Swaps in a nanobody against a Catonella acetyltransferase

The nanobody covered a patch of β-strands and neighbouring loops on a GNAT-family acetyltransferase from Catonella, a surface that mixes hydrophobic side chains with charged groups and accessible backbone. All structures and binding outcomes here were computed, with no measurements behind them. Numbering runs sequentially along each chain, not by an antibody scheme.

Target: MDFKENSEKIWLENEEGKVVAYVEFPEINGVANVMHTVVDKSLRGQGIAGKLLTALVEKMEKEGRKLELTCSYAIDWFEKNKGHENVLADTKK

Starting nanobody: QVQLVESGGGLVQAGGSLRLSCAASGSLFSFNWVGWYRQAPGKQRELVAAIANNGRTLYADSVKGRFTLSRDNAKNTVYLQMNSLKPEDTAVYYCNVTSLQDYWGQGTQVTVSS

Predicted structure:
Amino acid sequence: MDFKENSEKIWLENEEGKVVAYVEFPEINGVANVMHTVVDKSLRGQGIAGKLLTALVEKMEKEGRKLELTCSYAIDWFEKNKGHENVLADTKK
Amino acid sequence: QVQLVESGGGLVQAGGSLRLSCAASGSLFSFNWVGWYRQAPGKQRELVAAIANNGRTLYADSVKGRFTLSRDNAKNTVYLQMNSLKPEDTAVYYCNVTSLQDYWGQGTQVTVSS
Repeated sequence: MDFKENSEKIWLENEEGKVVAYVEFPEINGVANVMHTVVDKSLRGQGIAGKLLTALVEKMEKEGRKLELTCSYAIDWFEKNKGHENVLADTKK
Repeated sequence: QVQLVESGGGLVQAGGSLRLSCAASGSLFSFNWVGWYRQAPGKQRELVAAIANNGRTLYADSVKGRFTLSRDNAKNTVYLQMNSLKPEDTAVYYCNVTSLQDYWGQGTQVTVSS
């Protein structure tokens, strides 16, 4: 999956250059806050949201950054996908 | 289509208060978060506050305790109450909602004089 990224967003574009999926994690108080995880409904059921979050974990590990989870999909994903606590800012997980 | 209209900006003396509104022409229920950003001259836009559809809020440390978000789902509106304003709060304030398309308002100027 050829995701594009910057410091606050990871996204997927279709052949026309339109954004069809993304995760957004703007920095607040020195921590990246996962605020949105969105996949176009025509692409749902293909695991793209999970692939975005996997890419986000890898980005945080590579950059030494920490996440706070504020969107419901990301909260559920991290609960179901254990072993990524090293990128979470809050130890209550 | 979603259109966002910010209002409530203006000129105020330090220590004063303003209440910003972000009204949506579409349903804010389709968005998990509404964010308030600000951009001062010569600076990058920064997220200062955000509110979820369930009322959960986030604040930048620079505004925590002074700014309060609320939302009125019946009116499709998010409010930012800004108290104890300081000259460094001077900026154009934008509301933002995100789905597959980013929706931004045109911004409302807040100017805090000393």

At the start, the nanobody's CDR3 lay around target Y22, CDR1 met target M35 and H36, and CDR2 and the framework reached target P26, I28, N29, N33 and T70. Each mutant was made from, and compared with, the best design so far, called the parent.

The first mutant was T98→V + S99→D + L100→M, in CDR3. Binder T98 and S99 made backbone hydrogen bonds to target Y22, T98 also bonded to target E24, and L100 rested against target V20, Y22, V38 and D40. Given these swaps, the mutant was expected to fall short of the parent. It could not be placed reliably on the target, and no single swap could be blamed.

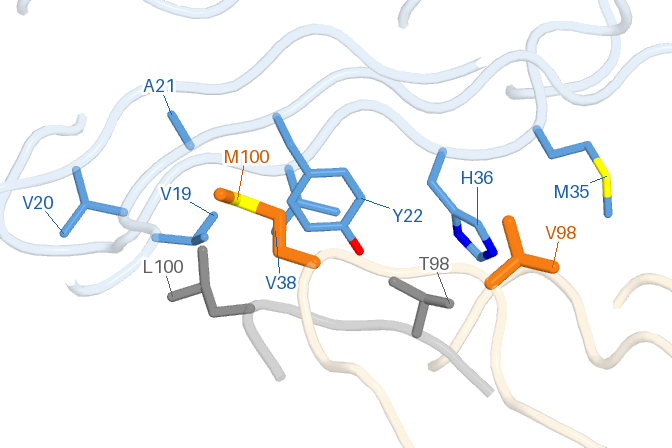
T98→V + L100→M laid onto the parent's pose near target V20, Y22 and V38, with old side chains gray, new ones orange and target residues blue. Only one of the repeated predictions is pictured each time, with dashes for its possible hydrogen bonds; only those that persist from model to model count as bonds in the text.

R56→F replaced a CDR2 arginine that grazed target L69 and T70. Bearing it, the nanobody was predicted to bind with about unchanged strength. The ring only brushed T70, and binder T98 lost its bond to target E24. Neither side chain seemed to contribute much here.

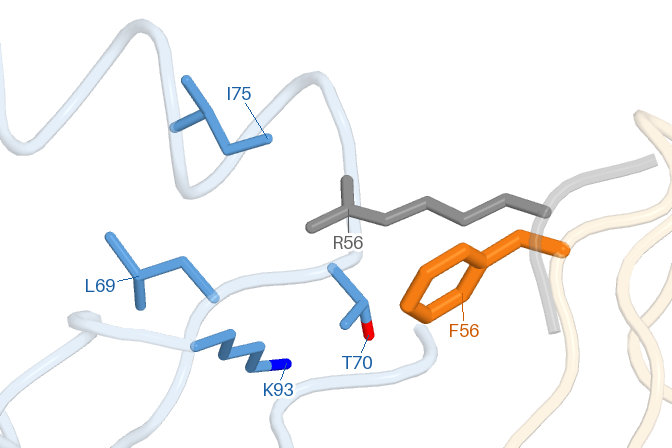
R56→F with target L69, T70, I75 and K93.

N32→L changed a CDR1 residue at the edge of target H36. The prediction placed it below the parent. The modelled complex was too uncertain to show why.

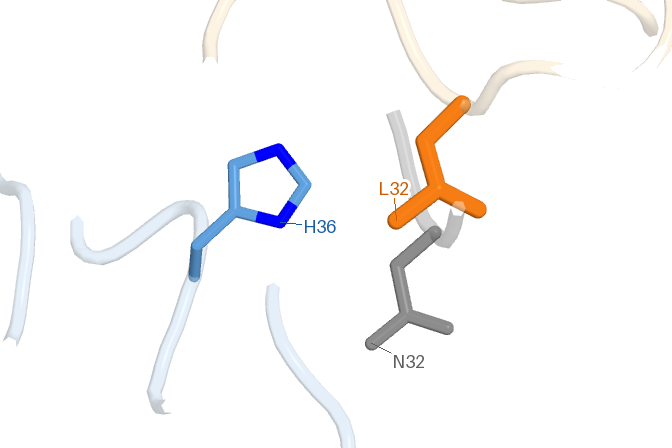
N32→L with target H36.

W33→Y altered a CDR1 tryptophan that lay against target M35, H36 and T70 and bonded to the M35 backbone. The computed affinity roughly equalled the parent's. Tyrosine kept the M35 and H36 packing without the hydrogen bond, and binder L58 gained contact with target M35, perhaps in compensation.

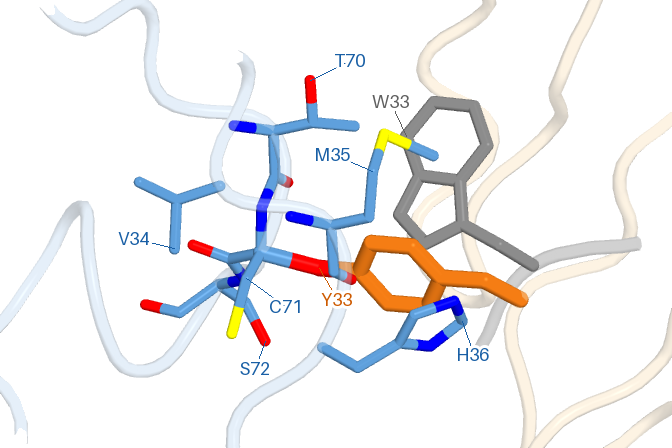
W33→Y with target M35, H36 and T70.

I51→R changed a CDR2 residue that had no consistent contact with the target. With it introduced, predicted affinity rose sharply, and this mutant became the parent. The arginine merely skimmed target M35, but the backbone of binder F31 now bonded to target H36, while binder W33 bonded to target E24 and met P26. The benefit was probably indirect, through a reseating of the loops.

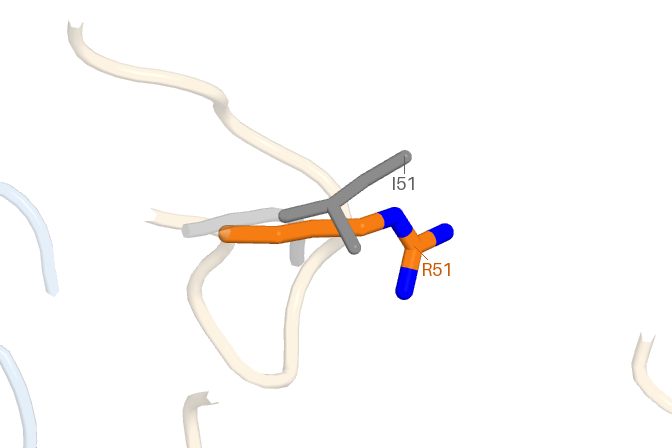
I51→R, with no target residue near enough to draw.

Y59→F removed the hydroxyl from a CDR2 residue that made a backbone hydrogen bond to target N29. Taken on its own, it appeared to disfavor binding in the model. That bond survived, but the one from binder F31 to target H36 disappeared. Local contacts did not explain the decline.

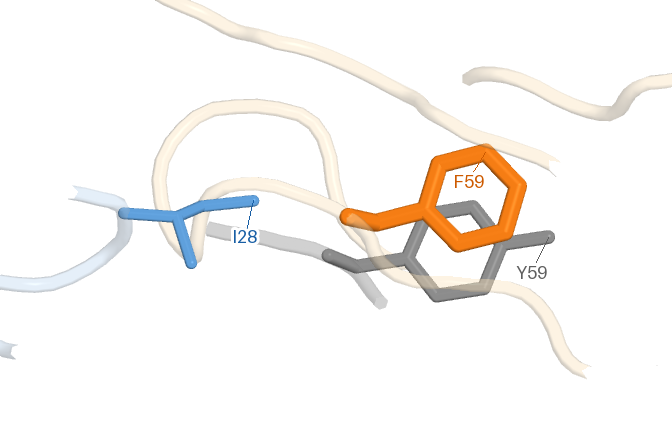
Y59→F with target I28.

In N32→T + S99→G + L100→M, the old asparagine grazed target Y22 and H36, the serine made a backbone bond to target E24, and the leucine covered target V19 and Y22. The mutant was expected to fall far short of the parent. Threonine bonded to H36, glycine bonded to Y22, and methionine also reached target V20 and D40. However, binder F31 and W33 lost their bonds to target H36 and E24, and binder D102 approached the like-charged E24. Those costs plausibly outweighed the gains.

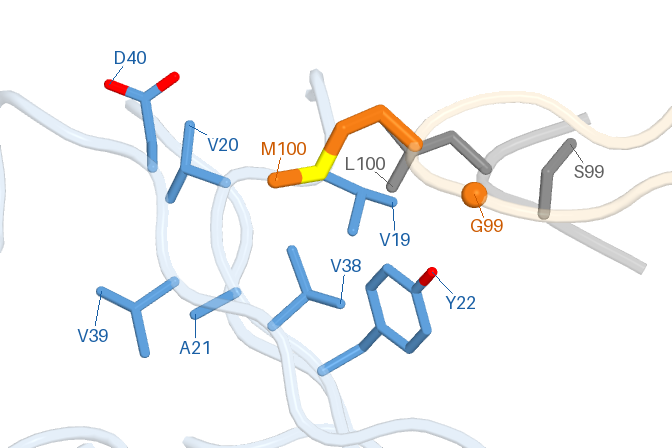
S99→G + L100→M with target V19, V20, Y22 and D40.

L58→V shortened a CDR2 side chain nestled against target I28, N33 and M35. The resulting nanobody was predicted to bind much less strongly. Valine no longer reached N33, the same bonds from binder F31 and W33 vanished, and binder D102 again neared target E24. In this parent, leucine may have helped set the angle of the whole interface.

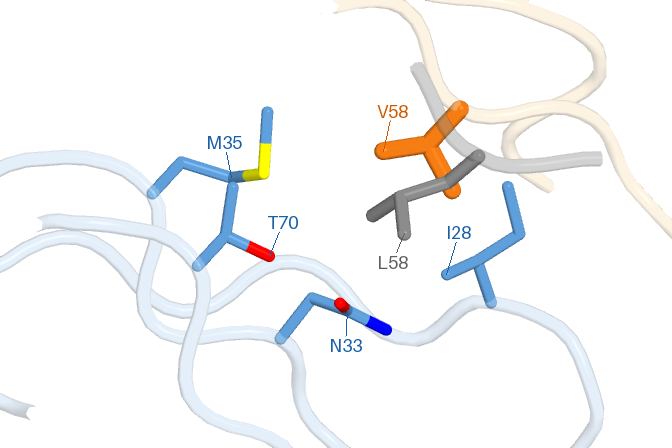
L58→V with target I28, N33, M35 and T70.

S99→G, now alone, changed the serine that made a backbone bond to target E24. Its predicted binding ranked far below the parent's. Glycine only brushed target K9 and Y22, and binder W33 lost its bond to E24, although binder L100 gained target V20. Glycine's flexibility may have loosened CDR3.

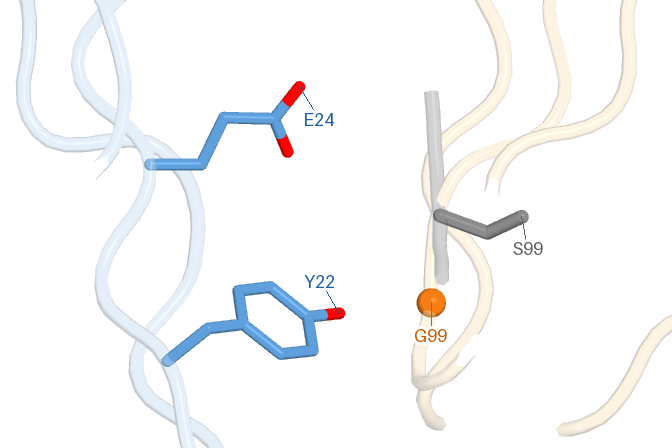
S99→G with target Y22 and E24.

A52→T + L58→V + T98→S changed an alanine lightly touching target M35 and T70, the leucine over target I28, N33 and M35, and a threonine bonded to target E24. The computed affinity trailed the parent's by a wide margin. No dependable pose emerged. L58→V had been costly alone and may have contributed, but the other swaps could not be judged separately.

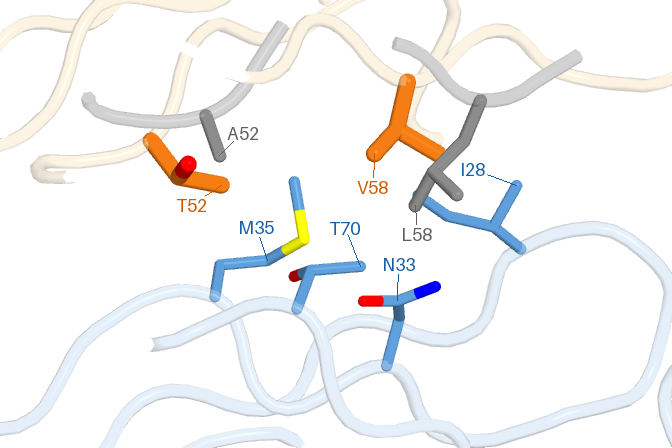
A52→T + L58→V with target I28, N33, M35 and T70.

In W33→R + R56→K + L58→V, the old tryptophan bonded to target E24 and lay against P26 and M35, the arginine rested on target T70, and the leucine covered target I28, N33 and M35. With these swaps, predicted affinity rose, and all three passed into the new parent. Binder R33 formed a salt bridge with target E24 while lying along M35 and H36. Lysine kept T70, and valine kept only I28. Binder A60 also met target I28, T98 settled against target E24, and S99 made a backbone bond to target Y22, though F31 lost its bond. Arginine's positive tip and long stem seemed suited to an acid beside a methionine, but no mutant isolated that swap.

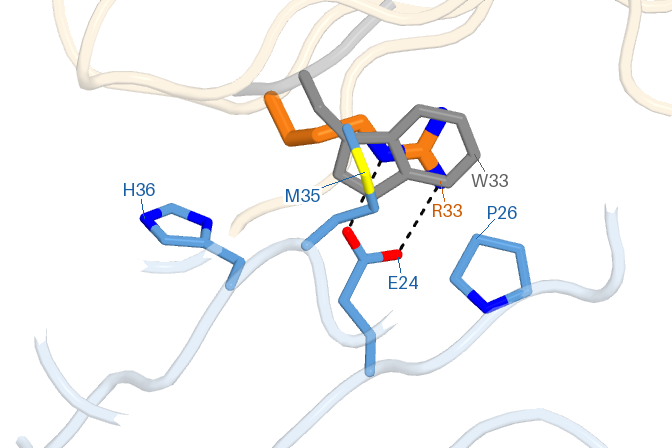
W33→R with target E24, P26, M35 and H36.

R33→K + S99→L + D102→W changed that bridging arginine, the serine bonded to target Y22, and an aspartate paired with target K9. Together, the swaps appeared to strongly disfavor binding in the model. Tryptophan spread over target K9, W11, V19 and Y22, and leucine kept the backbone bond, but lysine only grazed target H36. Both salt bridges were gone, and binder L100 lost target Y22 and V38. The added hydrophobic surface apparently could not cover these losses.

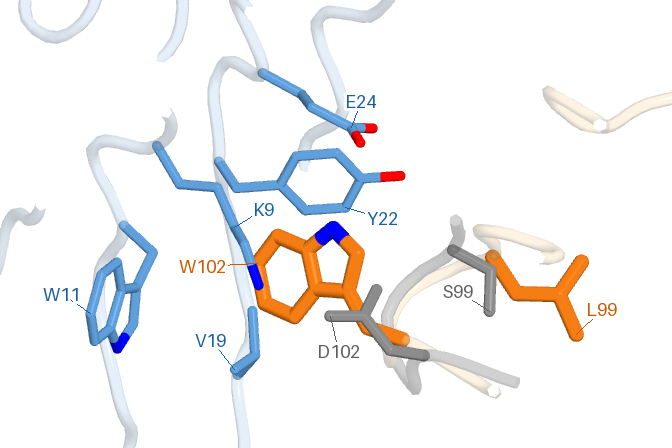
S99→L + D102→W with target K9, W11, V19, Y22 and E24.

N53→D + N54→D + S99→D replaced residues hydrogen-bonded, respectively, to target H36, to target T70 and S72, and to target Y22. The mutant was expected to bind far more weakly than the parent. Binder D99 kept its backbone bond, but D53 and D54 lost their hydrogen bonds. Aspartate lacks asparagine's donor group, and extra negative charge probably sat poorly on a face carrying target E24.

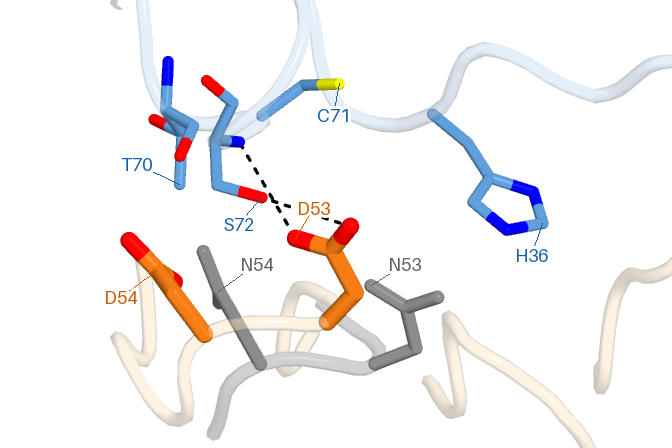
N53→D + N54→D with target H36, T70, C71 and S72.

A50→M enlarged a CDR2 residue that just reached target M35. Bearing it, the nanobody was predicted to bind much less strongly. Methionine met target P26, I28, N33 and M35, so the contacts alone did not explain the loss. Its bulk may have crowded the interface.

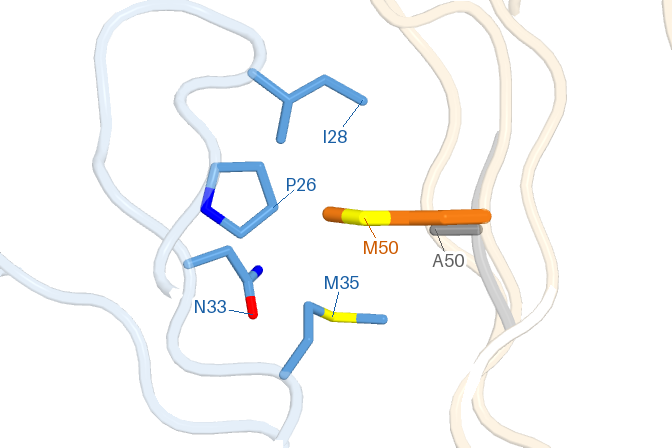
A50→M with target P26, I28, N33 and M35.

R33→Q + T98→Y + S99→R replaced the arginine paired with target E24, the threonine against target Y22 and E24, and the serine bonded to Y22. The prediction put it far below the parent. There was no trustworthy pose to inspect, though neutral glutamine cannot form a salt bridge and the larger CDR3 residues may not have fitted.

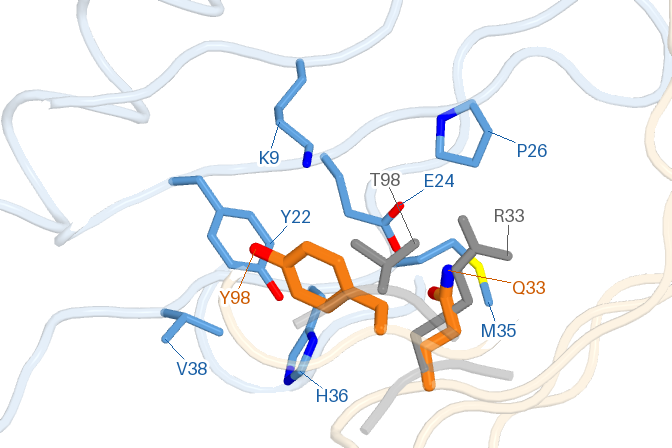
R33→Q + T98→Y laid onto the parent's pose near target Y22, E24, M35 and H36.

L100→M, by itself, changed the leucine lying over target V19, V20, Y22 and V38. Its computed affinity exceeded the parent's, and the swap was kept. Methionine held V19, V20 and Y22 but released V38. Binder S99 moved its backbone bond from target Y22 to K9, T98 left Y22, and binder N53 gained packing and a backbone bond with target H36. The flexible side chain may have let the loops settle better. The earlier losses involving this swap could have reflected its companions or the different parents.

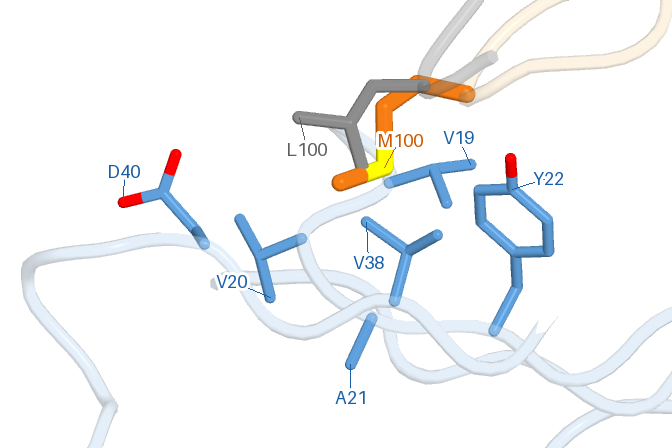
L100→M with target V19, V20, Y22 and V38.

The best design overall carried W33→R + I51→R + R56→K + L58→V + L100→M. It was predicted to bind far better than the starting nanobody, with a confidently modelled interface.

Final nanobody: QVQLVESGGGLVQAGGSLRLSCAASGSLFSFNRVGWYRQAPGKQRELVAARANNGKTVYADSVKGRFTLSRDNAKNTVYLQMNSLKPEDTAVYYCNVTSMQDYWGQGTQVTVSS

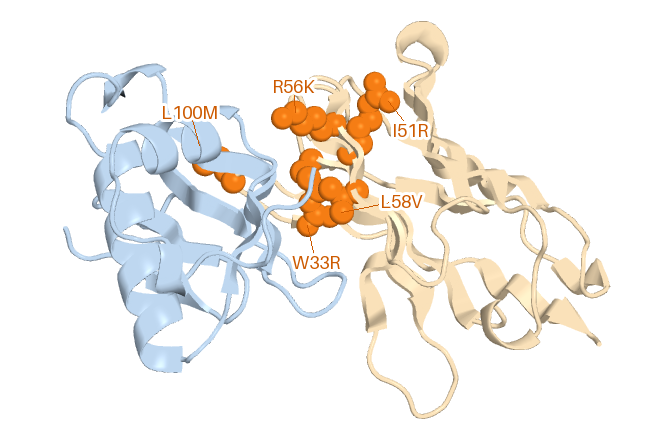
The final complex, with the target pale blue, the nanobody pale orange and side chains that differ from the start as orange spheres.

For this target, the predictions favored a binder with complementary charges: arginine at 33 facing target E24 and aspartate at 102 facing target K9. Around these, they favored asparagines at 53 and 54 bonding to target H36, T70 and S72, and a flexible hydrophobic residue at 100 over target V19, V20 and Y22. Binder L47, V58 and A60 supplied nonpolar cover for target I28, while Y59 and D61 held target N29. Arginine at 51 gave the largest predicted gain despite hardly meeting the target, whereas valine at 58 was tolerated only alongside R33 and K56.

The predictions argued against methionine's bulk at 50, glycine at 99, leucine at 32 and phenylalanine at 59, and against combinations that added acids at 53, 54 and 99 or gave up the salt bridges. They favored preserving the polar network around target E24 and H36 over simply adding contact.